Mutations in an antibody Fv directed at Elongin-A

The target was Elongin-A, a subunit of the Elongin transcription elongation complex, in a sequence that may represent just one domain.

Target sequence: MMRRDQIRAHKRPTPTLVDLCVQKVIHNVRYLGNVGSFDQHMLEQILPHCTADQLMHVEKSTKGRDLSPVTDKLWKKFFEKQFGTNSTDEVIKRMKEKRVSFRWMQLFESLMGK

Starting Fv: VH: EVKLVESEGGLVQPGSSMKFSCTASGFTFSGYFMAWVRQVPGKGLEWVANIFPDGSRTDYLDSLKSRFIISRDNAKNILYLQMSSLKSEDTATYYCARNFIFEGLGYWGQGTTLTVSS VL: DIVMTQSQKFMSTSVGDRVSVTCKASQNVDRFFAWYQQKPGQSPKALIYSASFRYSGVPDRFTGSGSGTDFTLTINNVQSEDLAYFCQQHYGRKLTFGGGTKLEIK

The site was largely helical, running from target Phe83 to Gly113, with a loop around Val100 and Phe102. HC and LC mark the binder's heavy and light chains, and numbering is sequential along each chain. All structures and binding effects here came from computation, not experiment. Each mutant was made from the running best, initially the starting Fv, and compared with it.

With HC I101L, predicted binding came out about equal to the running best. In CDR-H3, HC Ile101 lay against target Leu107 and Leu111. Leucine kept both and also reached target Val91, suggesting that either isomer suited this hydrophobic patch. Isoleucine stayed.

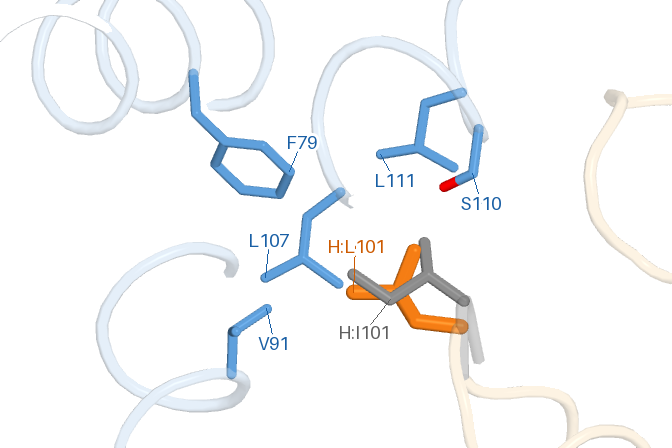
HC I101L near target Val91, Leu107 and Leu111, with the old side chain gray, the new one orange and target residues blue. Only one of the repeated predictions is pictured each time, with dashes for its possible hydrogen bonds; the description keeps to bonds found in a majority of the models.

For the HC G31K mutant, binding was expected to be stronger than the running best's. HC Gly31, in CDR-H1, had no lasting contact with the target. Lysine lay along target Glu90 and formed a salt bridge with it, which probably outweighed the nearby positive charge of target Lys93 and the loss of HC Ile101's contact with target Leu107. The mutation was carried forward.

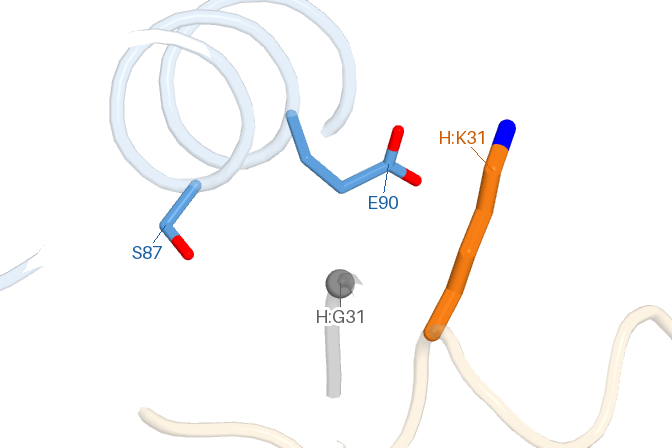
HC G31K with target Ser87 and Glu90.

Swapped into the running best, HC E103L severely impaired predicted binding. HC Glu103, in CDR-H3, had formed a salt bridge with target Arg94 and rested against target Lys98. The mutant could not be placed reliably on the target, so its contacts were unknown, but leucine offered no charge to complement these basic residues. Glutamate was retained.

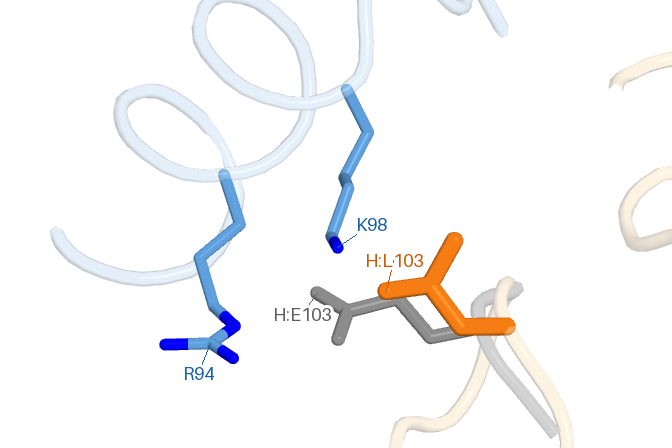
HC E103L laid onto the earlier design's pose, beside target Arg94 and Lys98.

LC Y49F made the Fv bind no differently in the prediction. The framework residue LC Tyr49 hydrogen-bonded to the backbone of target Lys98 and touched both Lys98 and Val100. Phenylalanine kept only the packing against Lys98, so the hydroxyl appeared dispensable. The running best was unchanged.

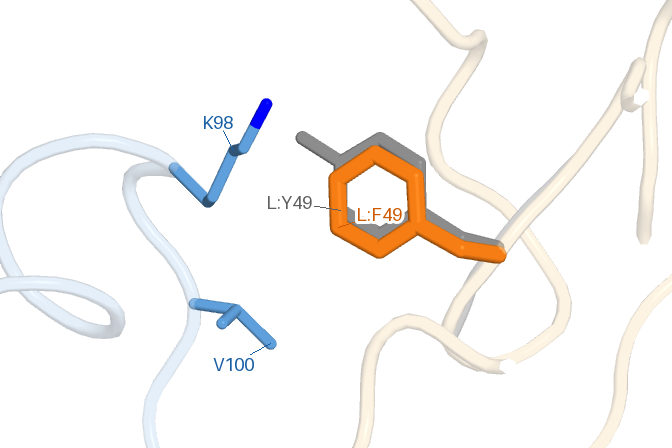
LC Y49F with target Lys98 and Val100.

With LC H90L, modelled binding came out stronger than for the running best. LC His90, in CDR-L3, only grazed target Ser110, and leucine made no consistent target contact, so the contacts did not explain the gain. An effect on the loop's own packing was possible. This mutant became the running best.

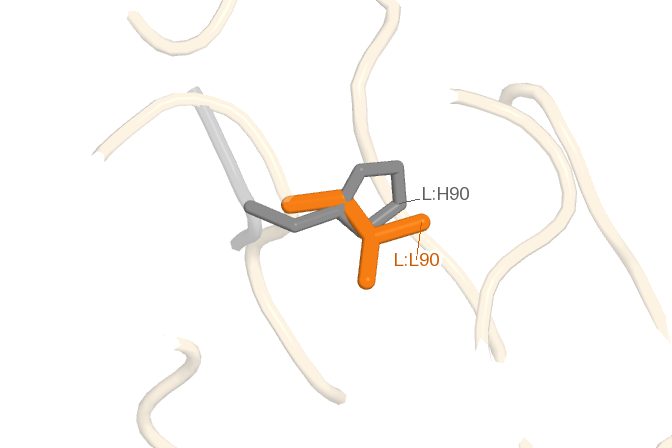
LC H90L, with no target residue close enough to be drawn.

For LC Y49N, the expectation was much weaker binding than the running best's. Asparagine only brushed target Lys98, losing tyrosine's backbone hydrogen bond and its contact with target Val100. Contacts shifted elsewhere too: HC Glu103 gained a salt bridge to target Lys98, while HC Lys31 packed less against target Glu90. Since phenylalanine had been tolerated, the aromatic ring was probably what mattered. Tyrosine stayed.

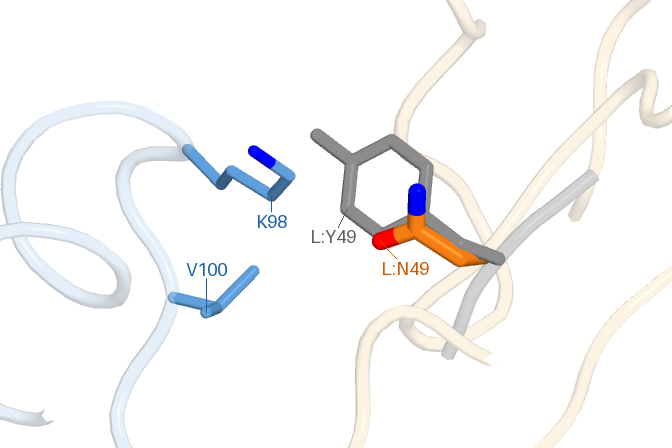
LC Y49N with target Lys98 and Val100.

Introducing HC E103R sharply reduced predicted binding. It put a positive charge where glutamate had paired with target Arg94 and touched target Lys98, and no dependable bound arrangement emerged. Repulsion may have contributed, but losing the acid was the feature shared with the leucine mutant. The mutation was dropped.

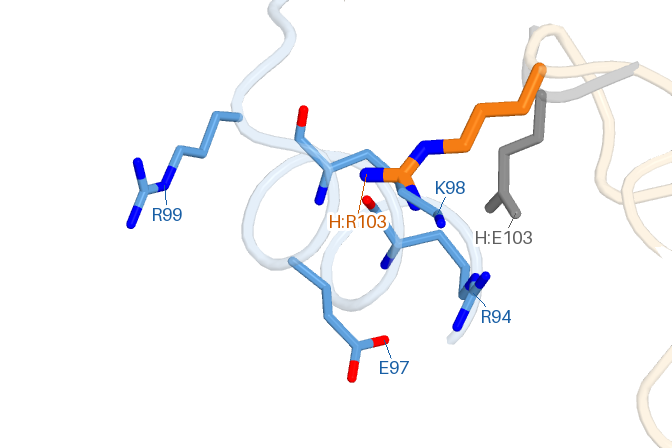
HC E103R laid onto the earlier design's pose, near target Arg94, Glu97, Lys98 and Arg99.

HC F100T made the Fv bind far worse in the model. The ring of HC Phe100, in CDR-H3, spanned target Glu90, Val91 and Arg94, whereas threonine scarcely reached Arg94. HC Tyr32 also lost its hydrogen bond and packing with target Arg94. The ring seemed to cover this helix face and perhaps to steady its neighbors, and it was kept.

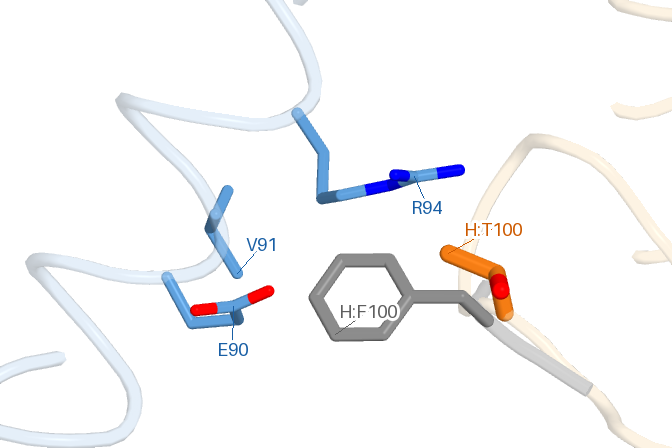
HC F100T with target Glu90, Val91 and Arg94.

With HC I101V, predicted binding came out weaker than for the running best. Isoleucine sat against target Leu111, but the shorter valine made only glancing contact with target Leu107, Ser110 and Leu111. Taken with the tolerated leucine, this suggested that side-chain size mattered more than the branching pattern. Valine was not adopted.

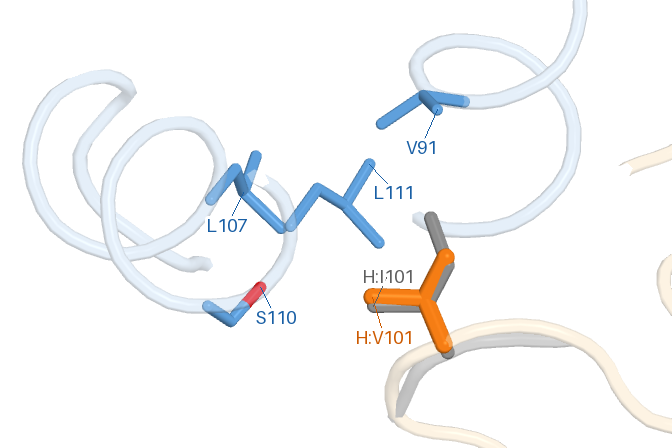
HC I101V near target Leu107, Ser110 and Leu111.

For the LC F32N mutant, binding was expected to fall far below the running best's. LC Phe32, in CDR-L1, nestled against target Phe102, Gln106 and Leu107. Asparagine still touched Phe102 and hydrogen-bonded to Gln106, but lost Leu107, and LC Arg31 and LC Tyr91 each lost packing nearby. A new hydrogen bond apparently could not replace a broad nonpolar surface, and phenylalanine remained.

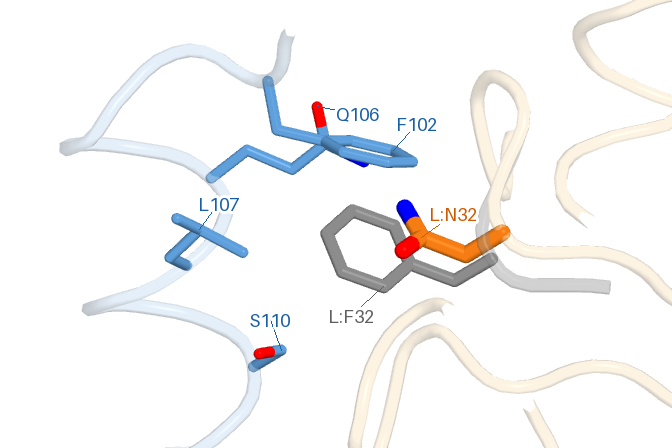
LC F32N with target Phe102, Gln106 and Leu107.

Placed in the running best, HC F102Y impaired modelled binding. HC Phe102, in CDR-H3, sat among target Arg94, Met95, Val100, Phe102 and Leu107. Tyrosine added a hydrogen bond to the Met95 backbone but gave up Arg94, and HC Lys31 lost packing on target Glu90. This mostly nonpolar pocket may have accommodated the hydroxyl only by shifting the ring. The mutation was set aside.

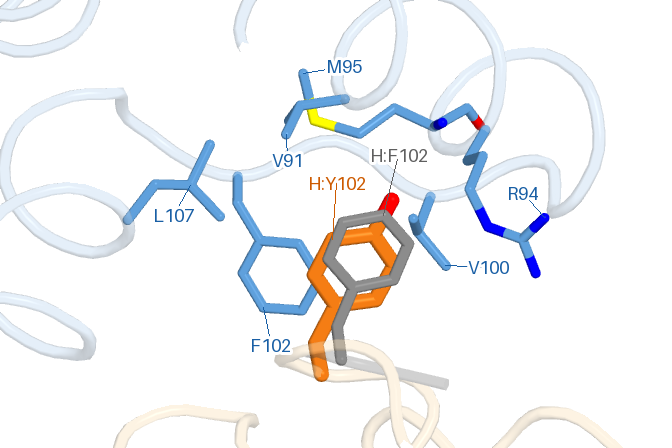
HC F102Y among target Arg94, Met95, Val100, Phe102 and Leu107.

HC E103A left the Fv binding much worse, by prediction. Alanine removed the carboxylate that paired with target Arg94 and most of the side chain that met target Lys98, and the complex could not be modelled with confidence. Small, hydrophobic and basic replacements had all fared poorly, pointing to the negative charge as the likely requirement. Glutamate stayed.

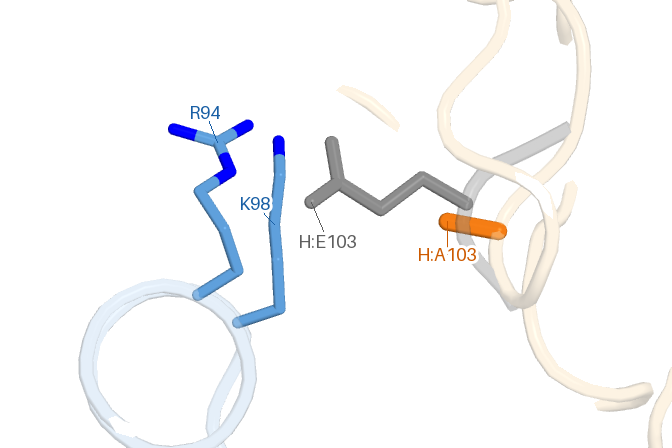
HC E103A laid onto the earlier design's pose, beside target Arg94 and Lys98.

With LC D30Y, computed binding came out stronger than for the running best. LC Asp30, in CDR-L1, had hydrogen-bonded to target Gln106. Tyrosine packed against that glutamine instead, and LC Tyr91 gained contact with it too. Covering Gln106 with aromatic rings seemed to be worth more than the polar bond. The mutation was carried forward.

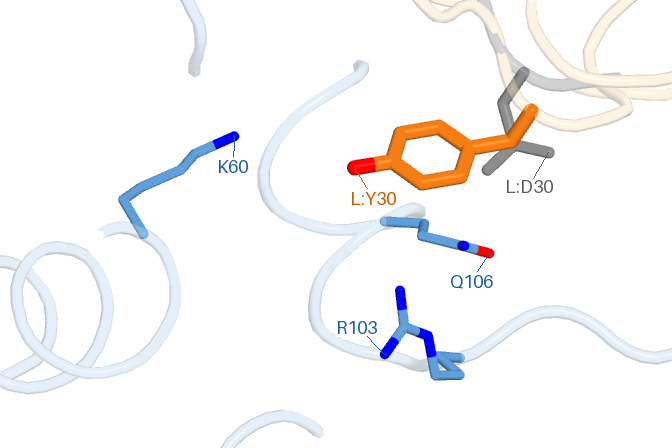
LC D30Y with target Lys60, Arg103 and Gln106.

For LC Y91Q, predicted binding was far weaker than the running best's. LC Tyr91, in CDR-L3, lay across target Gln106, Glu109 and Ser110 and hydrogen-bonded to Glu109. Glutamine barely met Glu109 and Ser110, and LC Tyr30 lost its contact with Gln106, suggesting that the tyrosines supported each other. Ring and hydroxyl went together, so their contributions could not be separated. Tyrosine was retained.

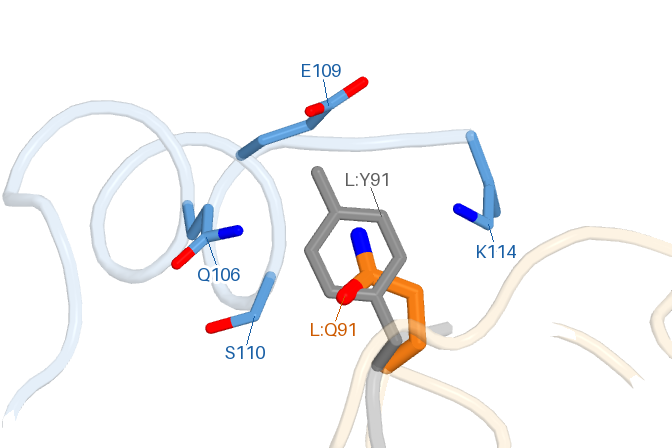
LC Y91Q near target Gln106, Glu109 and Ser110.

Swapped into the running best, HC F100G weakened predicted binding. Glycine lost the ring's contacts with target Glu90 and Val91 and only skimmed target Arg94. HC Tyr32 again lost its hydrogen bond to Arg94, although the HC Lys31 backbone gained one. Missing ring contacts could account for both this and the threonine result, but did not clearly explain why glycine cost less. Phenylalanine stayed.

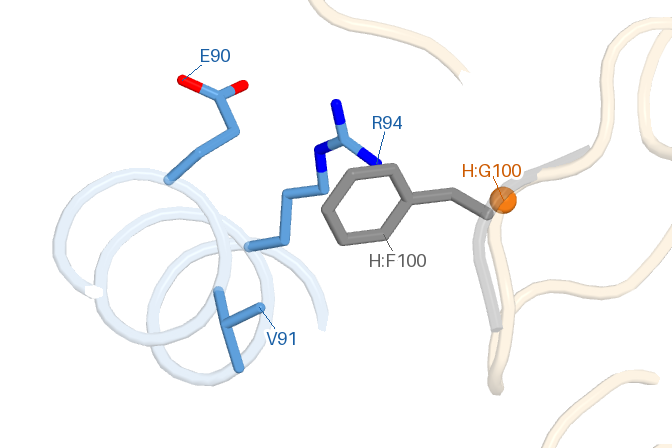
HC F100G with target Glu90, Val91 and Arg94.

HC F102L made the Fv bind worse in the prediction. Leucine preserved phenylalanine's contacts with target Arg94, Met95, Val100 and Phe102 but missed target Leu107, which HC Ile101 picked up. With tyrosine also disfavored, the pocket appeared to fit phenylalanine better than a smaller or more polar side chain. The running best stood.

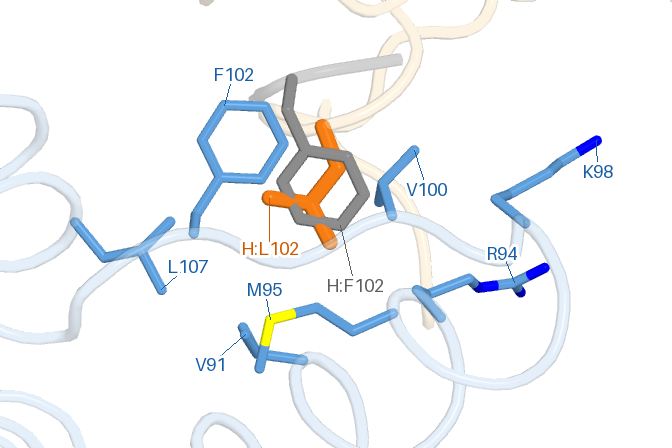
HC F102L among target Arg94, Met95, Val100, Phe102 and Leu107.

With LC R31L, expected binding was about level with the running best. Arginine and leucine at this CDR-L1 position both rested on target Phe102, suggesting that the contact did not depend on charge. The mutation was not taken up.

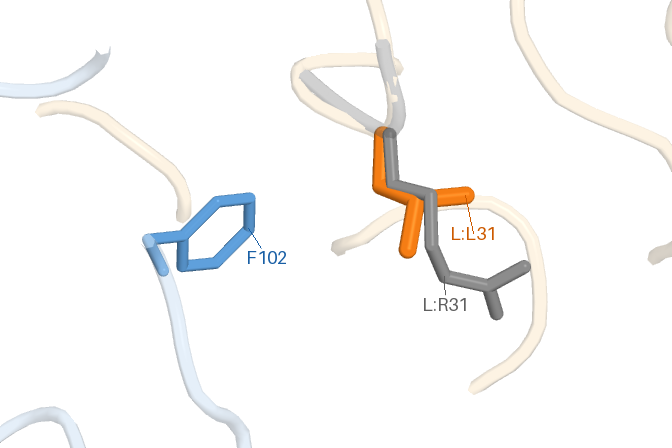
LC R31L with target Phe102.

The best design overall combined HC G31K, LC H90L and LC D30Y. It was predicted to bind far better than the starting Fv, with a confidently modelled interface.

Final Fv: VH: EVKLVESEGGLVQPGSSMKFSCTASGFTFSKYFMAWVRQVPGKGLEWVANIFPDGSRTDYLDSLKSRFIISRDNAKNILYLQMSSLKSEDTATYYCARNFIFEGLGYWGQGTTLTVSS VL: DIVMTQSQKFMSTSVGDRVSVTCKASQNVYRFFAWYQQKPGQSPKALIYSASFRYSGVPDRFTGSGSGTDFTLTINNVQSEDLAYFCQQLYGRKLTFGGGTKLEIK

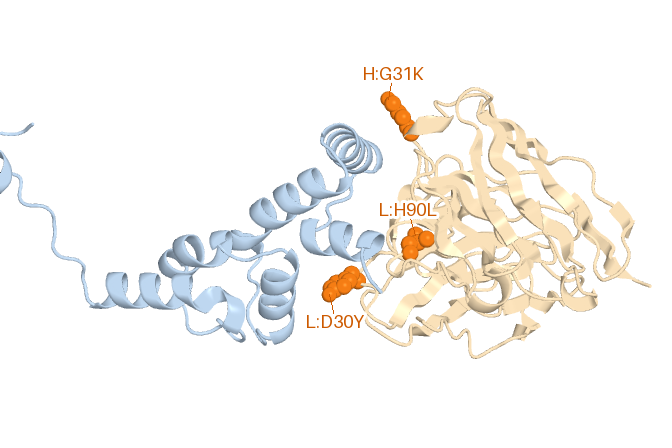
The final complex, with the target pale blue, the binder pale orange and side chains that differ from the start as orange spheres.

The predictions favored a binder that combined aromatic packing with complementary charges. They called for glutamate at HC 103 facing target Arg94 and Lys98, and rewarded lysine at HC 31 facing target Glu90. Phenylalanine was preferred at HC 100 over target Glu90, Val91 and Arg94, at HC 102 in the pocket around target Met95, Val100 and Phe102, and at LC 32 against target Phe102 and Leu107. Tyrosines suited LC 30 and LC 91 around target Gln106, either aromatic tried served at LC 49 beside target Lys98, and isoleucine or leucine served at HC 101 against target Leu111. Leucine was favored at LC 90 for unclear reasons and tolerated at LC 31. The changes to avoid, on these predictions, were removing the acid at HC 103, shortening HC 101, adding a hydroxyl at HC 102, and trading the interface rings for smaller or polar side chains, even where a new hydrogen bond formed.